# Fitting a Two-Helix Minibinder to a UrcA Family Protein

A tyrosine sits on one helix of our target, a UrcA family protein from Sphingomonas, next to a long loop that offers both greasy side chains and backbone for hydrogen bonding. This was the site for a 70-residue minibinder. Every structure here, and every gain, loss or tie, was computed rather than measured.

Target sequence: MLAAIVAAQFTIAVSAPAPGNLSEALYAASVDASGSRLCDRRTGARYAALFNRRYGARIRALTRYHESRYGPDPDFIITTSCRITLAPARELDRNHSRAMDRFDDTLRALERRFGPTDDIR

Starting binder: MTEEEKKEKIKLVFKILKTIQKNIDNFLELEEKFKKKGMSLSEYRIRDFVEMESDNLALAIKTIEELEKS

Predicted complex (target, then binder):
């Protein structure tokens, strides 16, 4: 299903997911920006703190709204694996900055499709 | 390559293999957690896990190949 370019982050992250698929879209979009895919726990924790500080309230608002329409689904943000990398710290930071930018775009798209339009007003 | 560099690459290979084993254990634990809730892991989560462990394994193989060339 999620093989090759079609299934990469672009299709899940930017497409208009069907109702009930928000949790998987958020999981797929957040794994790089949250630092969850790094086995380096120190760096991963730093990225997670940045991610949560910037997006945590918006993600909770969006998921709470979605839950009010479709019921609770709290487990789909959890990641289960990490990748070892030898990249230097500067390269990791550049990659994380790009991941944050991609997530920002994806979160805006999800908010437009599934969020409370009255709250945007 | 120096003897110290070889020792560090050997340590890296072992670290990678232990990490793969831990990730597999965590994935099986997650599958059991989903099962207790009457759920199954999505194809996306399974594919994502396989791809990450494949990347980890490729790094271990590359490191071993570098040791062979020394």
């Amino acid at each position: 299903m999620l093989a090759a370019i079609v299934a990469a982050q672009f299709t899940i992250a930017v497409s208009a997911p069907a109702p009930g698929n928000l949790s998987e879209a958020l999981y797929a979009a957040s794994v790089d920006a949250s630092g969850s895919r790094l086995c380096d726990r120190r760096t991963g924790a730093r990225y997670a703190a940045l991610f949560n500080r910037r997006y945590g309230a918006r993600i909770r608002a969006l998921t709470r709204y979605h839950e009010s329409r479709y019921g609770p689904d709290p487990d789909f943000i959890i990641t289960t694996s990490c990748r070892i990398t030898l990249a230097p710290a500067r390269e990791l930071d550049r990659n994380h900055s790009r991941a944050m930018d991609r997530f920002d775009d994806t979160l805006r798209a999800l908010e437009r499709r599934f969020g409370p339009t009255d709250d945007i007003r | 390559m120096t003897e110290e560099e070889k020792k560090e690459k050997i340590k890296l290979v072992f670290k990678i293999l232990k990490t793969i084993q831990k990730n597999i254990d965590n994935f099986l634990e997650l599958e059991e957690k989903f099962k207790k809730k009457g759920m199954s892991l999505s194809e996306y989560r399974i594919r994502d896990f396989v791809e990450m462990e494949s990347d980890n394994l490729a790094l271990a193989i590359k490191t071993i190949e570098e040791l062979e060339k020394s």

In the starting model, the binder's first helix lay along the target's loop, from D75 to L86. Its second helix touched that loop too and reached the target's R37 and the tyrosine, Y27. Each design below made a few swaps in the current lead, the best binder up to that point.

## 1. N23L and R47I

Under N23L and R47I, predicted binding was far worse, and the model could not place the binder reliably. N23, on the first helix, had hydrogen-bonded to the target's S81 and the backbone of C82, which a leucine side chain cannot do. R47 had no stable contact, making N23L the likelier culprit.

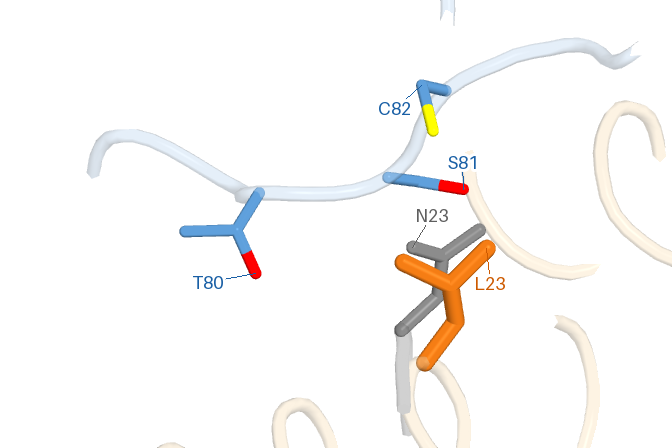
N23L beside target T80, S81 and C82, with the old side chain in gray, the new one in orange and target residues in blue. Only one of the repeated predictions is pictured each time, with dashes for its possible hydrogen bonds; the text follows the consensus of the predictions, so the two can differ.

## 2. L30Y, E43D and D55F

With L30Y, E43D and D55F, computed binding came out far weaker than for the current lead, again without a trustworthy pose. L30 had rested on the target's T80, while E43 had no regular partner. On the second helix, D55 had formed a salt bridge with the target's R83, and trading that charge for a phenyl ring may have been costly.

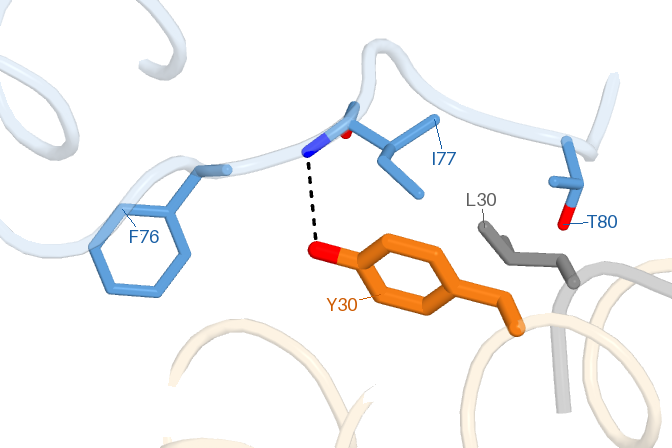
L30Y near target F76, I77 and T80.

## 3. M52L and L59V

For M52L and L59V, the model expected binding to fall. Leucine at 52 kept the target's R37 and S81 but exchanged C82 for R83. The shorter V59 only grazed the target's I84, where leucine had covered I84 and L86. The binder shifted and its L12 also left L86, so thinner packing at this end of the loop could explain the drop.

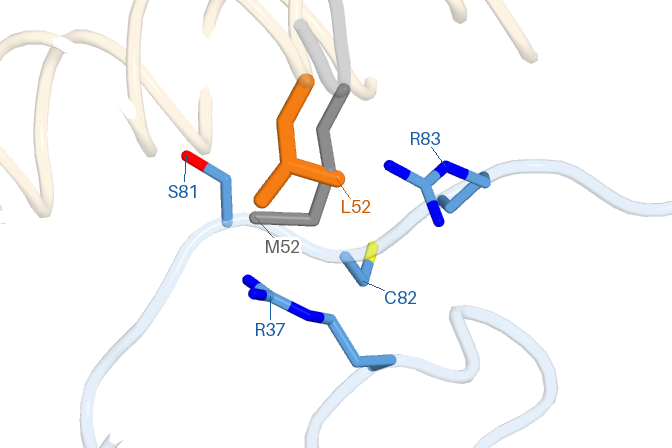
M52L among target R37, S81, C82 and R83.

## 4. L12Y and Y44Q

Under L12Y and Y44Q, predicted binding was essentially unaffected. L12 had leaned on the target's L86, and Y44 on its Y27 and A28, but both replacements made only glancing contact. The binder moved, bringing its L30, M39 and R45 against the target's I77, P74 and E24, respectively, which perhaps offset the losses. The starting binder remained the current lead.

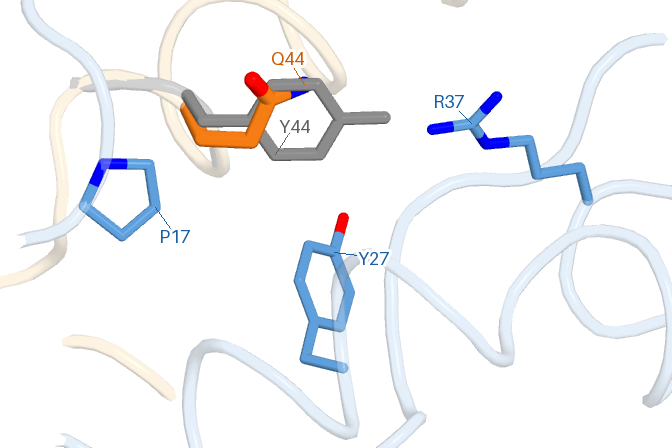
Y44Q near target Y27 and R37, with the old binder overlaid on the new pose.

## 5. K15Y and Y44F

With K15Y and Y44F, modelled binding came out stronger than for the current lead. K15 had only brushed the target's I84, whereas tyrosine settled against it, offering a broad ring to a greasy side chain. F44 kept the contacts with the target's Y27 and A28 without a hydroxyl. Binder N56 also gained packing on I84, though D48 lost its hydrogen bond to Y27.

Better coverage of I84 is a plausible explanation, but the swaps were not tested separately. Both were carried forward.

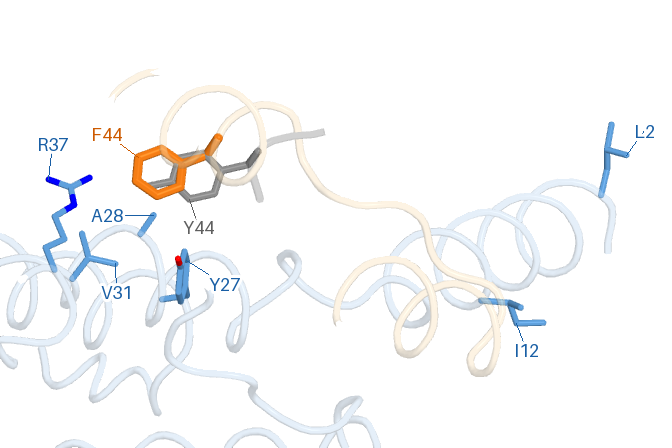
Y44F beside target Y27, A28 and R37.

## 6. K22R and S42E

For K22R and S42E, the model expected binding to fall sharply. Neither residue at 22 held on to the target. S42, in the loop between the binder's helices, had hydrogen-bonded to the target's E24, and glutamate put a negative charge beside that acid instead. Repulsion probably contributed, and nearby F44 lost its hold on the target's Y27 and A28.

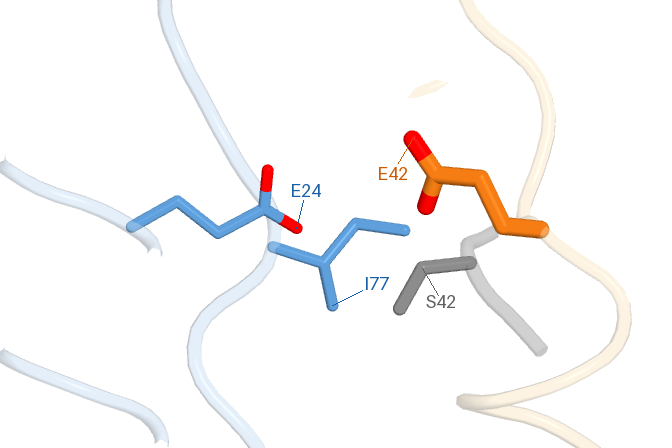
S42E near target E24 and I77.

## 7. E53Q and L59Y

Under E53Q and L59Y, predicted binding was worse. Q53 kept the hydrogen bond to the target's S81, and Y59 lay against I84 and L86 as leucine had. The pose shifted, but the contacts gave no clear reason for the decline.

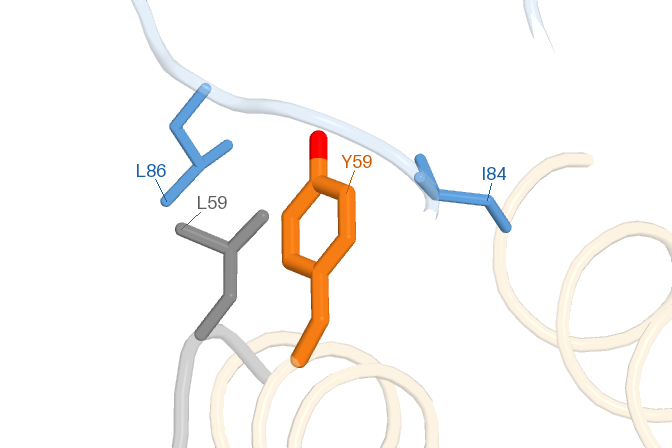
L59Y beside target I84 and L86.

## 8. I16A, R45Y and M52I

With I16A, R45Y and M52I, computed binding came out stronger than for the current lead. R45, on the second helix, had made a salt bridge with the target's E24 and a hydrogen bond to the backbone of I77. Tyrosine gave these up, bonding to the backbone of E24 and nestling against E24, Y27 and I78. A ring tipped with a hydroxyl seemed well suited to this partly greasy, partly polar gap between helix and loop.

I52 kept the target's R37, S81 and R83 but let go of C82, and the small A16 largely withdrew from I84. In the shifted pose, binder D48 regained its hydrogen bond to Y27. No swap could take sole credit, and all three entered the current lead.

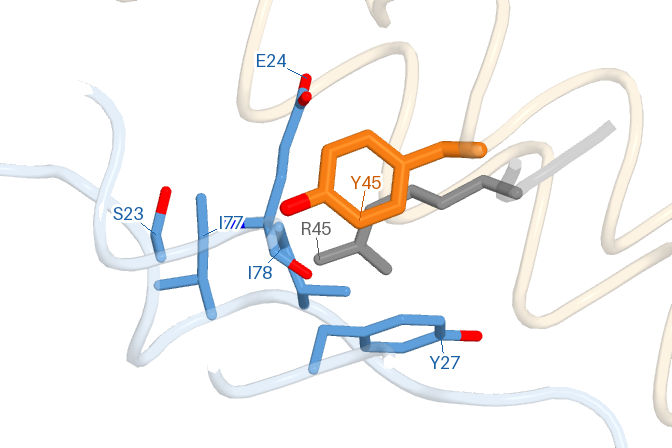
R45Y among target E24, Y27, I77 and I78.

## 9. K37Y, F49L and D55E

For K37Y, F49L and D55E, the model expected binding to fall steeply. Position 37 lost a faint contact with the target's P74, position 49 still skimmed S81, and E55 kept the salt bridge to R83 but not the packing. Binder Y45 also lost its bond to the backbone of E24. These modest changes did not readily explain so large a drop.

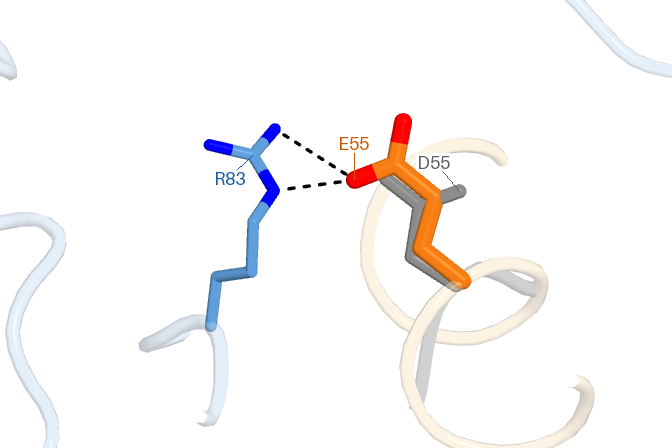
D55E beside target R83, with the old binder overlaid on the new pose.

## 10. K37R, M39A and N56G

Under K37R, M39A and N56G, predicted binding was far worse, with no dependable pose. Binder M39 had rested on the target's P74, which K37 barely reached. N56 had hydrogen-bonded to the backbone of the target's C82 and I84. Glycine has no side chain to make those bonds and tends to loosen helices, so it was a reasonable suspect.

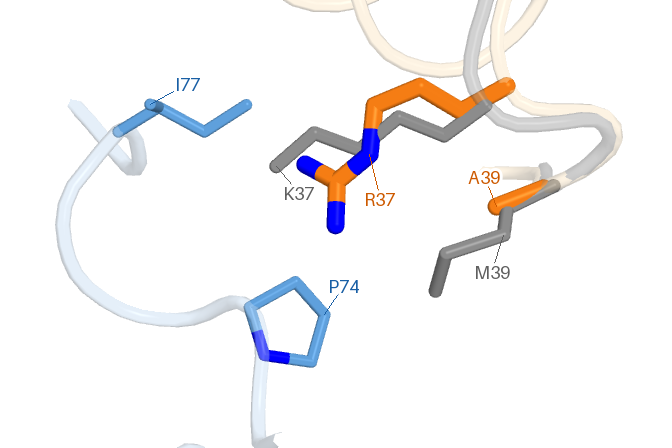
K37R and M39A near target P74 and I77, with the variant overlaid on the earlier pose.

## 11. N23V, D48F and I52F

With N23V, D48F and I52F, modelled binding came out far weaker than for the current lead, and placement was uncertain. The swaps removed the groups that had linked N23 to the target's C82 backbone and D48 to its Y27 and R37. Phenylalanine at 52 may also have crowded the target's R37, S81 and R83, where isoleucine had fitted.

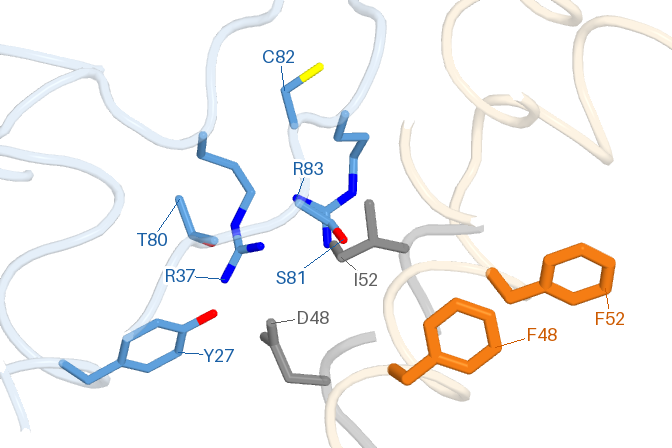
I52F and D48F near target Y27, R37, S81 and R83, with the variant overlaid on the earlier pose.

## 12. A16V, T19Y and F44R

For A16V, T19Y and F44R, the model expected binding to drop a long way and found no convincing pose. A16 and T19 had both faced the target's I84, so enlarging them together may have overfilled that spot. Arginine at 44 also put a flexible, charged chain where a flat ring had covered the target's Y27 and A28.

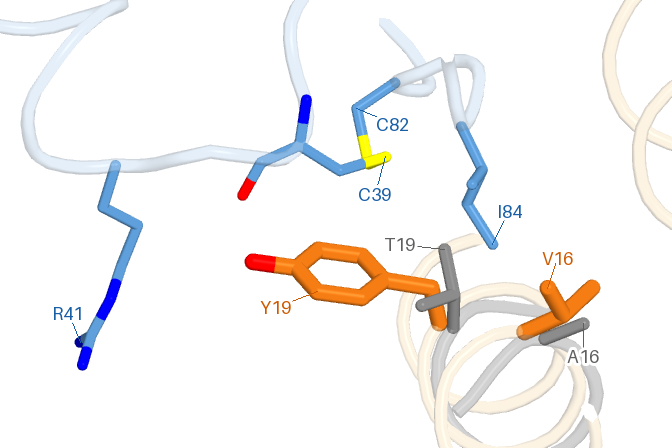
T19Y and A16V near target C82 and I84, with the variant overlaid on the earlier pose.

## 13. Y15V, Y45E and F49V

Under Y15V, Y45E and F49V, predicted binding was much worse. V15 scarcely reached the target's I84, and V49 met T79 as the binder shifted. E45 traded the tyrosine's contacts for new ones with the target's I77 and brought its negative charge close to E24. As in design 6, an acid beside E24 was a likely liability.

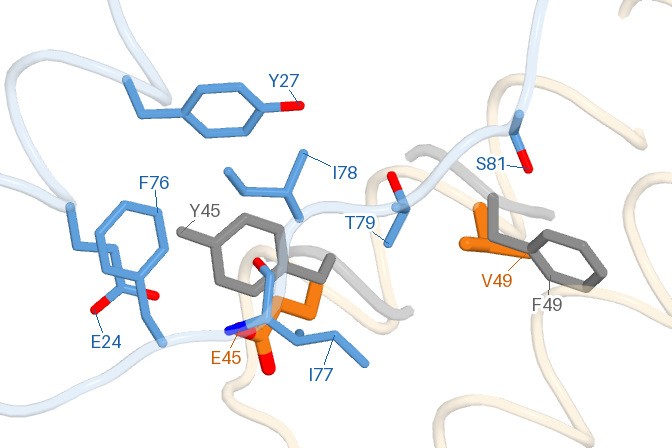
Y45E and F49V near target E24, Y27, I77 and T79.

## 14. Y15R, F44L and F49Y

With Y15R, F44L and F49Y, computed binding came out far weaker than for the current lead. R15 still lay on the target's I84, and Y49 stayed marginal at S81. L44 kept E24 but lost Y27 and A28, while the pose moved and binder Y45 lost its backbone bond to E24. A weaker grip on the target's helix may have mattered, although design 4 had tolerated little contact from position 44.

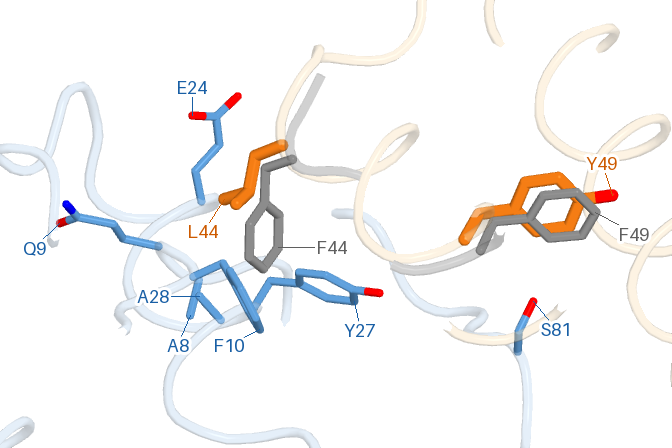
F44L and F49Y near target E24, Y27, A28 and S81.

## 15. L30D, F44G and E53K

For L30D, F44G and E53K, the model expected binding to fall heavily. L30 had packed against the target's I77 and I78, hydrophobic partners poorly suited to aspartate, and G44 lost contact with the target's helix. K53 still hydrogen-bonded to S81 despite the reversed charge. The binder shifted and both S42 and Y45 lost their bonds to the target's E24, suggesting that this whole end had loosened.

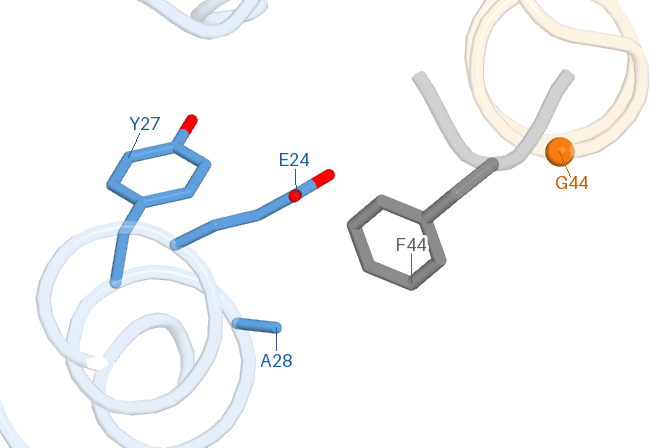
F44G beside target E24, Y27 and A28.

## 16. Y45F and N56W

Under Y45F and N56W, predicted binding was far worse. Lacking a hydroxyl, F45 could not bond to the target's E24 backbone and lay against I77 and T79 instead. W56 reached the target's C39 and kept the backbone bond to C82, but lost the one to I84. The binder moved and its Y15 and T19 came off I84, perhaps displaced by the bulky tryptophan. Either swap could have driven the loss.

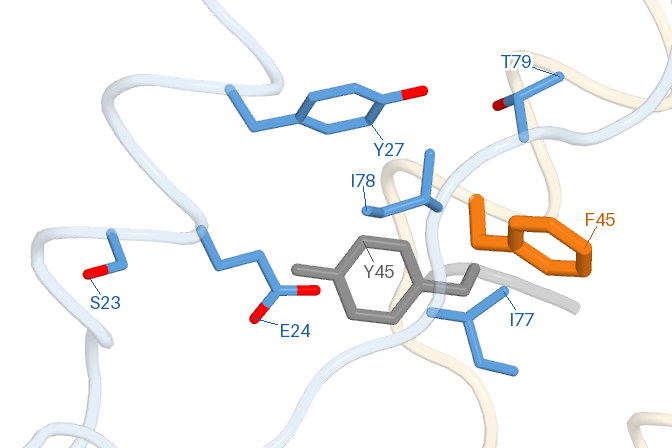
Y45F among target E24, Y27, I77 and T79.

## What this target wants

Design 8 was the best overall, with a confidently modelled interface and predicted binding far better than the start. It carried K15Y, I16A, Y44F, R45Y and M52I.

Final binder: MTEEEKKEKIKLVFYALKTIQKNIDNFLELEEKFKKKGMSLSEFYIRDFVEIESDNLALAIKTIEELEKS

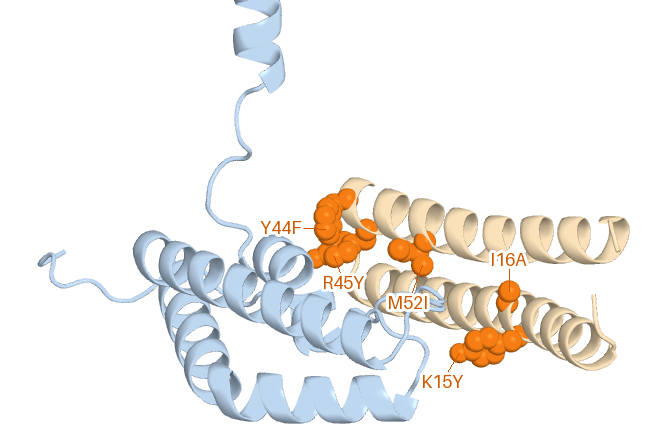
The final complex, with the target in pale blue, the binder in pale orange and side chains changed from the start as orange spheres.

Because swaps always came in groups, the preferences at single positions are inferences. At the target's helix, the predictions favored phenylalanine at binder position 44 over Y27 and A28, and tyrosine at 45, packing against Y27 and I78 while bonding to the backbone of E24. They also favored keeping the small, neutral S42 beside E24, and the acids D48 and D55 opposite the target's R37 and R83.

Along the target's loop, they favored asparagines at binder positions 23 and 56 to hydrogen-bond with the backbone, and a compact isoleucine at 52. The greasy patches were best served by binder Y15, T19 and L59 around the target's I84, and by L30 against its I77 and I78.

The predictions argued against acids near the target's E24, against replacing the binder's hydrogen-bonding and salt-bridging residues with hydrophobic ones, and against large rings at binder positions 19, 52, 56 and 59.